# Shaping a nanobody against a PKD domain-containing protein

The target is a PKD domain-containing protein from Angustibacter, possibly just one domain of it. The binding site spans a helix, strands and loops.

Target sequence: MTRALVQRAFRELHFAHPQVHVQPEGNVTLVNLPTYYEVRWPTAGFQPGEVATVRLLGRTVRVRPRAVSYTYRFGDGSRLGPTSDAGGPYPTGRVRHTYERTGDLPVSIEATYTGDYQLGGGNWEPIDVSVPITGDAVTVEVRQARARLEAASR

Starting nanobody: QVQLVESGGGLVQAGGSLRLSCAASGITSRIKHMGWYRQAPGKERELVAGITVGSGLTYYADSVKGRFTISRDNAKNTVYLQMNSLKPEDTAVYYCAAYLGLYSNKGYWGQGTQVTVSS

Numbering is sequential along each chain, with no antibody scheme. The binder's CDR2 loop meets target helix residues A9 and E12 and the strand around R55. Its framework covers target T43 to F46, while CDR1 and CDR3 reach the stretch from target E12 to H17.

Every complex here is modeled, so structures and outcomes alike are predictions rather than measurements. Each variant makes one swap in the parent sequence, the best binder design so far.

## 1. T58E

Binder T58, in CDR2, shares a backbone hydrogen bond with target R55. What does glutamate do here?

Prediction: The variant far outperforms the parent sequence in silico, and T58E is carried forward. E58 keeps the backbone bond, packs against target R55 and forms a salt bridge with it. Pairing opposite charges probably drives the gain.

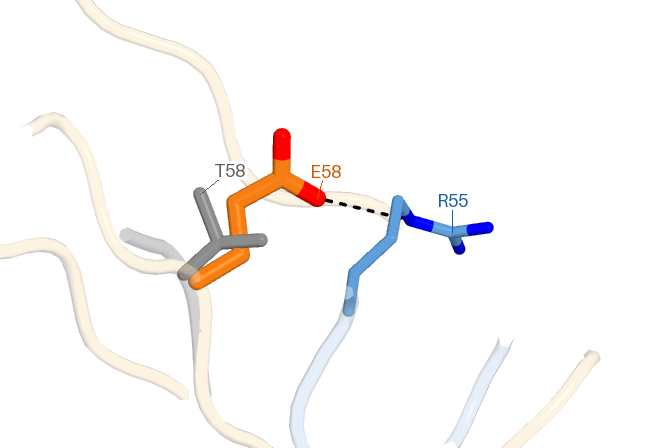
T58E beside target R55, with the old side chain gray, the new one orange and the target blue. Throughout, dashed lines are the polar contacts of just the one model drawn; the text follows the consensus of the predictions, so the two can differ.

## 2. Y59I

In CDR2, Y59 rests against target L13, H14 and F46. Can isoleucine take its place?

Prediction: Y59I underperforms in silico. I59 contacts target F46, A52 and V54 but leaves L13 and H14, and binder Y37 loses its hydrogen bond to H14. A branched side chain may span this patch less well than a ring.

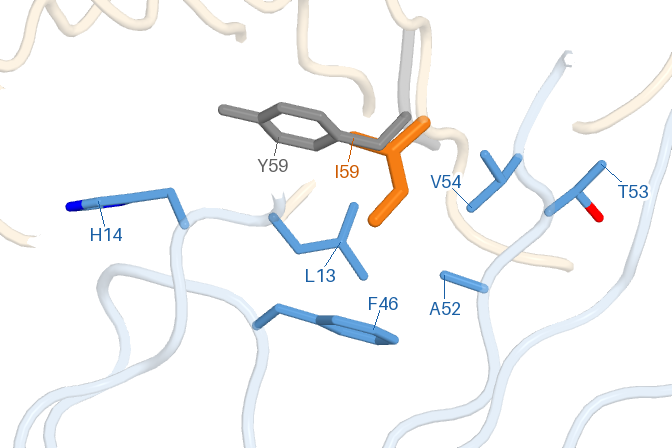
Y59I among target L13, H14, F46, A52 and V54.

## 3. Y103E

CDR3 residue Y103 only grazes target H17 in the parent sequence. How does glutamate fare?

Prediction: In silico, this swap underperforms. E103 brushes target H17 and T134, and such faint contacts do not explain the decline.

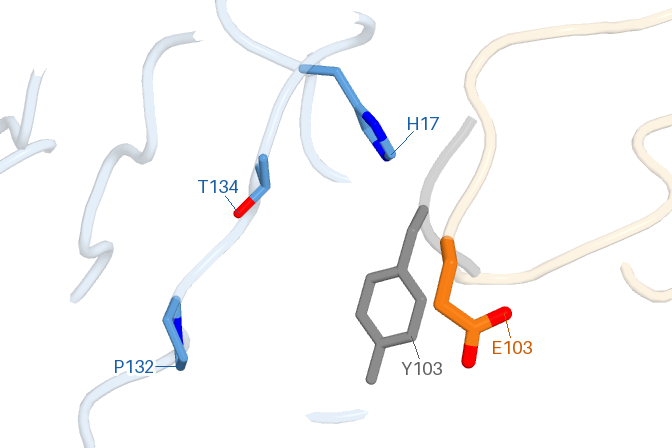
Y103E near target H17, P132 and T134.

## 4. T52L

Binder T52, in CDR2, lightly touches target E12. What follows from a swap to leucine?

Prediction: The variant underperforms by a wide margin in silico. L52 presses against target E12, while binder S55 and L57 lose their contacts with it. A larger, nonpolar group may crowd the carboxylate away from its partners.

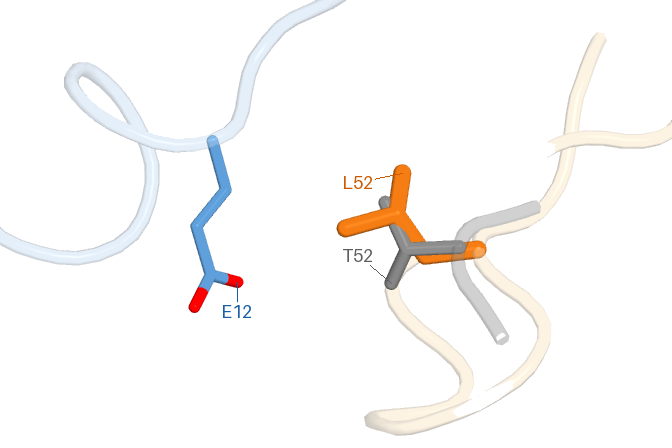
T52L beside target E12.

## 5. Y99P

Y99, in CDR3, lies against target H14. What happens with proline?

Prediction: Proline underperforms tyrosine in silico. It still packs against target H14, so the cost may come from its smaller size or constrained backbone.

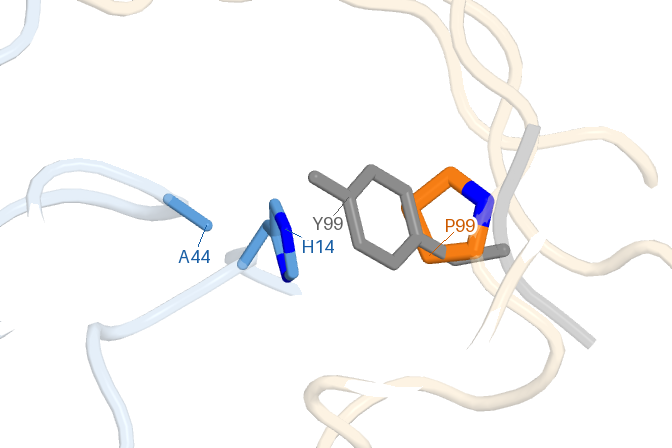
Y99P with target H14 and A44.

## 6. L57K

CDR2 residue L57 sits against target A9 and E12. Does lysine suit this spot?

Prediction: L57K greatly underperforms in silico. No reliable pose emerges, so its contacts are unknown, though lost nonpolar packing is a possible cause.

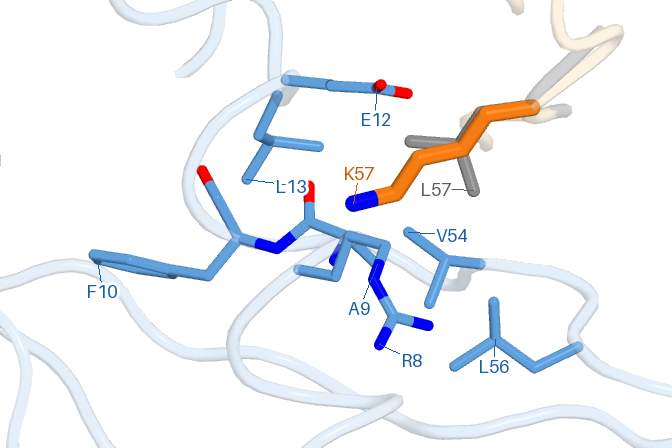
L57K laid onto the earlier design's pose, near target A9, E12, V54 and L56.

## 7. S55R

Binder S55, in CDR2, hydrogen-bonds to target E12. What if arginine faces that acid instead?

Prediction: The swap underperforms in silico. The arginine forms a salt bridge with target E12 but also lies against target R8, and binder L57 loses contact with E12. Repulsion between the arginines may outweigh the bridge.

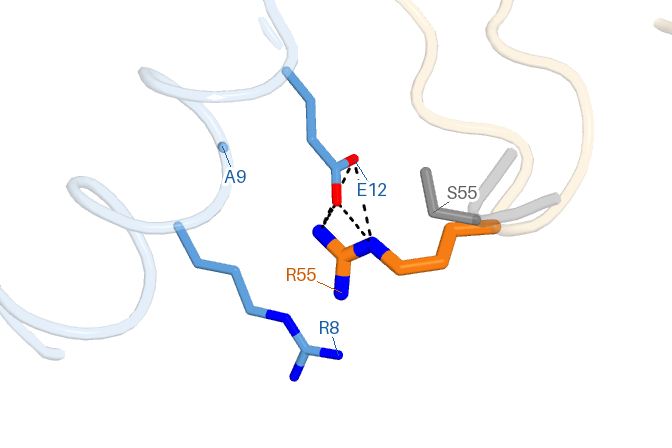
S55R alongside target R8, A9 and E12.

## 8. Y59N

How does a small, polar asparagine compare with binder Y59, which contacts target L13, H14 and F46?

Prediction: It underperforms heavily in silico. N59 still meets target L13 and F46 but not H14, suggesting that tyrosine's reach and broad surface matter.

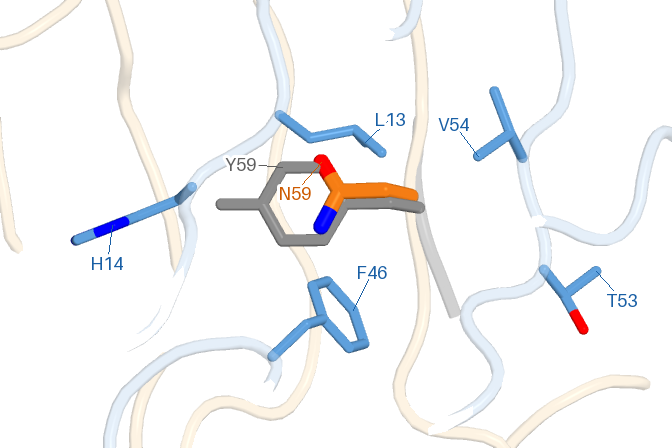
Y59N among target L13, H14 and F46.

## 9. Y99S

Serine keeps a hydroxyl but has no ring. Can it replace binder Y99 against target H14?

Prediction: In silico, Y99S falls far short, underperforming the parent sequence. S99 scarcely reaches target H14, and binder Y37 loses its hydrogen bond there. Bulk at this position may support the arrangement around the histidine.

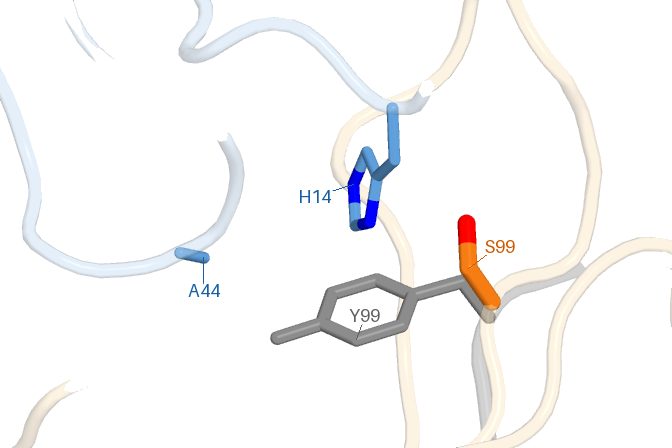
Y99S near target H14 and A44.

## 10. Y99M

What about flexible, nonpolar methionine where binder Y99 meets target H14?

Prediction: The variant roughly matches the parent sequence in silico, and tyrosine stays. M99 only skims target H14, but the other contacts survive, so a sizable hydrophobic group may suffice.

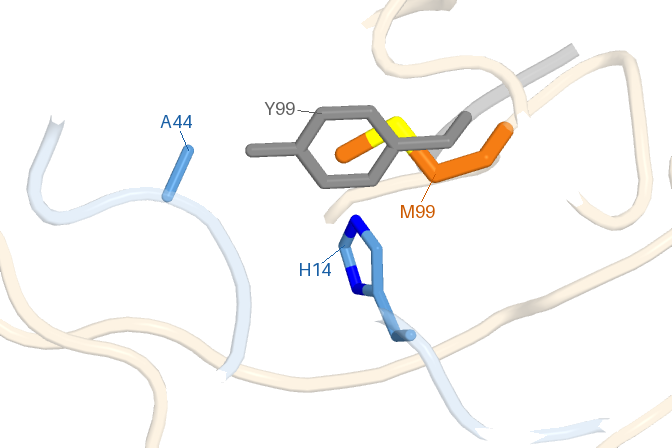
Y99M beside target H14 and A44.

## 11. Y59D

Binder Y59 leans on target L13, H14 and F46. What does aspartate's negative charge bring?

Prediction: Y59D underperforms sharply in silico, and the binder cannot be placed with confidence. Trading a ring for a short, charged group beside hydrophobic residues is plausibly costly.

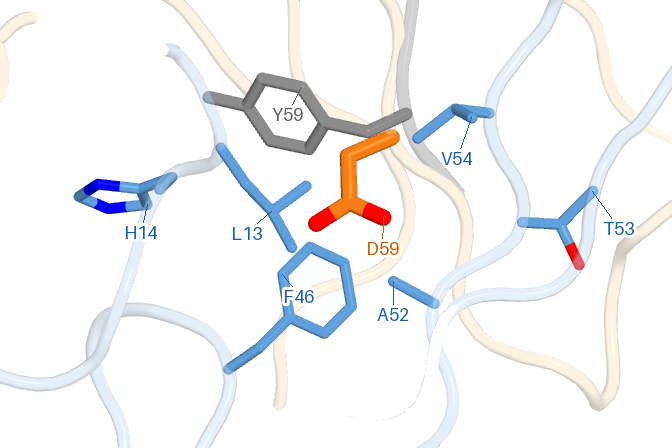
Y59D laid onto the earlier design's pose, near target L13, H14 and F46.

## 12. H33K

In the parent sequence, CDR1 residue H33 packs against target H14. How does lysine compare?

Prediction: Lysine outperforms histidine in silico, and H33K joins T58E in the parent sequence. K33 hydrogen-bonds to target H14 and the backbone of E12. Framework contacts shift too, with binder L47 gaining packing against target H14 and binder D62 losing its hydrogen bond to target T53. A long, flexible donor likely reaches the acceptors here more easily.

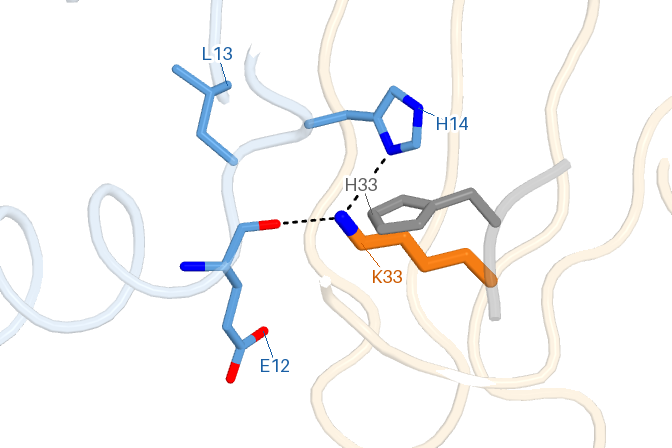
H33K with target E12, L13 and H14.

## 13. S104L

S104, in CDR3, makes only glancing contact with target H14 and H17. Does leucine change the result?

Prediction: The two designs are about level in silico, so serine remains. L104 touches the same residues just as lightly, which suggests a peripheral side chain.

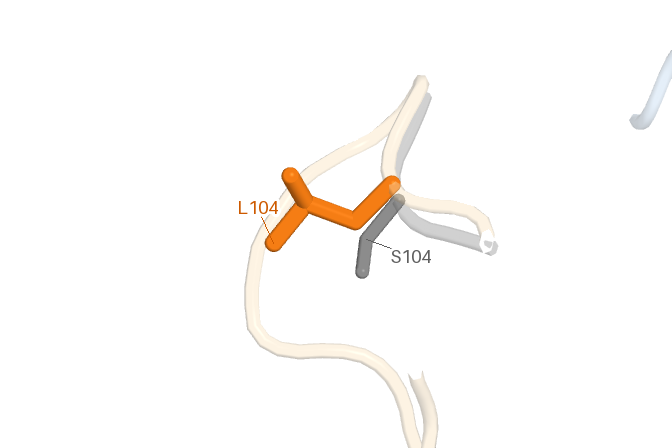
S104L, with no target residue close enough to draw.

## 14. Y99L

With K33 in place, binder Y99 still rests on target H14. How does leucine do?

Prediction: Y99L performs much like the parent sequence in silico and is not adopted. L99 hardly touches target H14. Binder Y37 loses hydrogen bonds, while binder K33 and E44 gain bonds to the target backbone, perhaps compensating. As with methionine, hydrophobic bulk seems adequate.

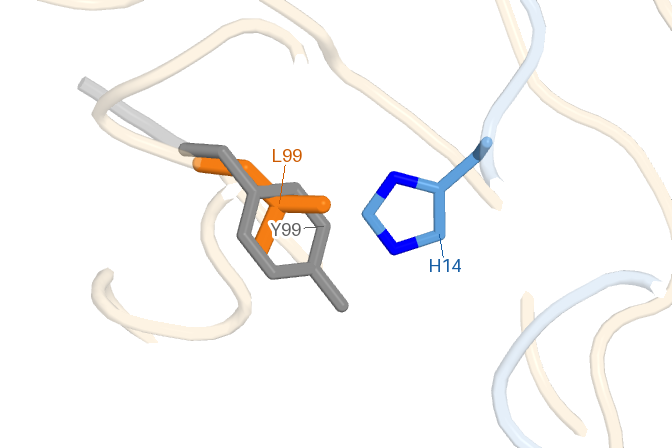
Y99L beside target H14.

## 15. Y59L

Can leucine fill the role of binder Y59 against target L13, H14 and F46?

Prediction: By a large margin, it underperforms in silico. L59 retains target L13 and F46 but misses H14, which also loses its hydrogen bond from binder K33. Hydrophobicity alone appears insufficient here.

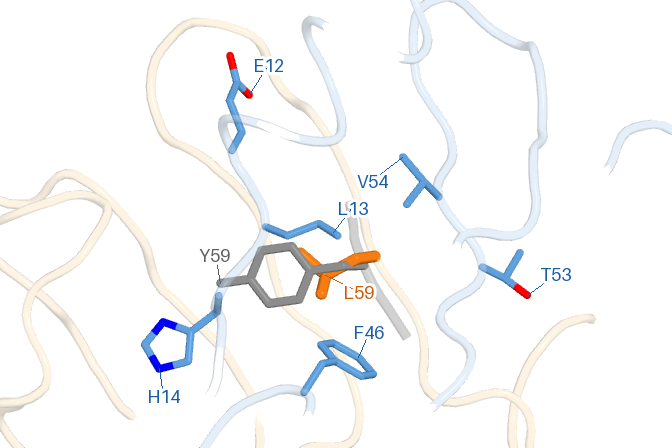
Y59L among target E12, L13, H14 and F46.

## 16. L57K

Binder L57 now contacts target A9, E12, V54 and L56. How does lysine fare in a parent sequence carrying K33?

Prediction: The swap underperforms in silico. K57 keeps target A9 and L56 and forms a salt bridge with E12, but leaves V54. Binder K33 and Y37 also lose their hydrogen bonds to target H14. The bridge apparently cannot repay these losses.

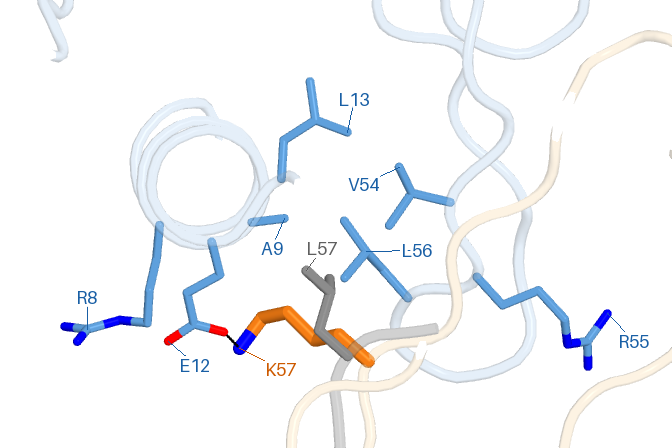
L57K near target A9, E12, V54 and L56.

## 17. L102F

CDR3 residue L102 just brushes target H14. What does an aromatic phenylalanine do?

Prediction: Performance is essentially unchanged in silico, and leucine is kept. F102 settles against target E12, but this contact seems to add little.

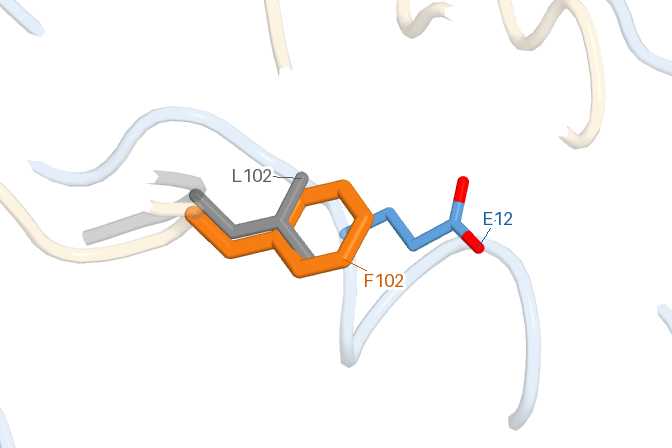
L102F beside target E12.

## What this target wants from a binder

The best design carries T58E and H33K. It far outperforms the starting nanobody in silico, and its interface is predicted with confidence.

Final nanobody: QVQLVESGGGLVQAGGSLRLSCAASGITSRIKKMGWYRQAPGKERELVAGITVGSGLEYYADSVKGRFTISRDNAKNTVYLQMNSLKPEDTAVYYCAAYLGLYSNKGYWGQGTQVTVSS

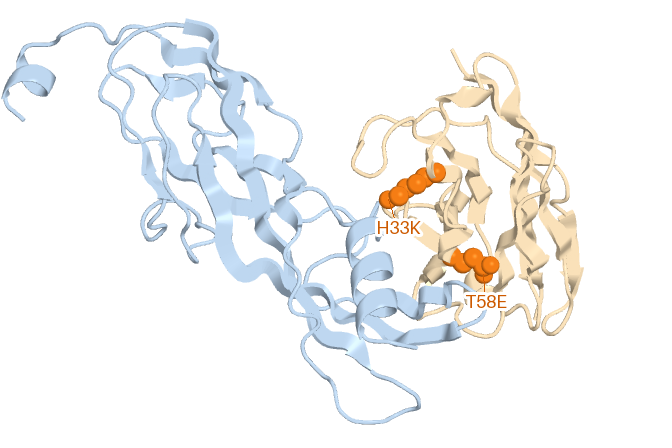
The final complex, with the target pale blue, the binder pale orange and the changed side chains, K33 and E58, as orange spheres.

The predictions favor glutamate at binder position 58, opposite target R55, and lysine at 33, donating hydrogen bonds to target H14 and the E12 backbone. They favor tyrosine at 59 to span target L13, H14 and F46, and leucine at 57 to pack between helix and strand. Small hydroxyl side chains at 52 and 55 suit target E12. Binder position 99 accepts tyrosine, methionine or leucine, while the swaps at 102 and 104 make little difference. Framework residues Y37 and L47 also contact target H14 and the T43 to F46 loop, though no swap tests them.

The predictions disfavor smaller side chains at binder position 59, serine or proline at 99, leucine at 52 and glutamate at 103. They also argue against arginine at 55 or lysine at 57, where even a modeled salt bridge to target E12 comes with a poorer overall result.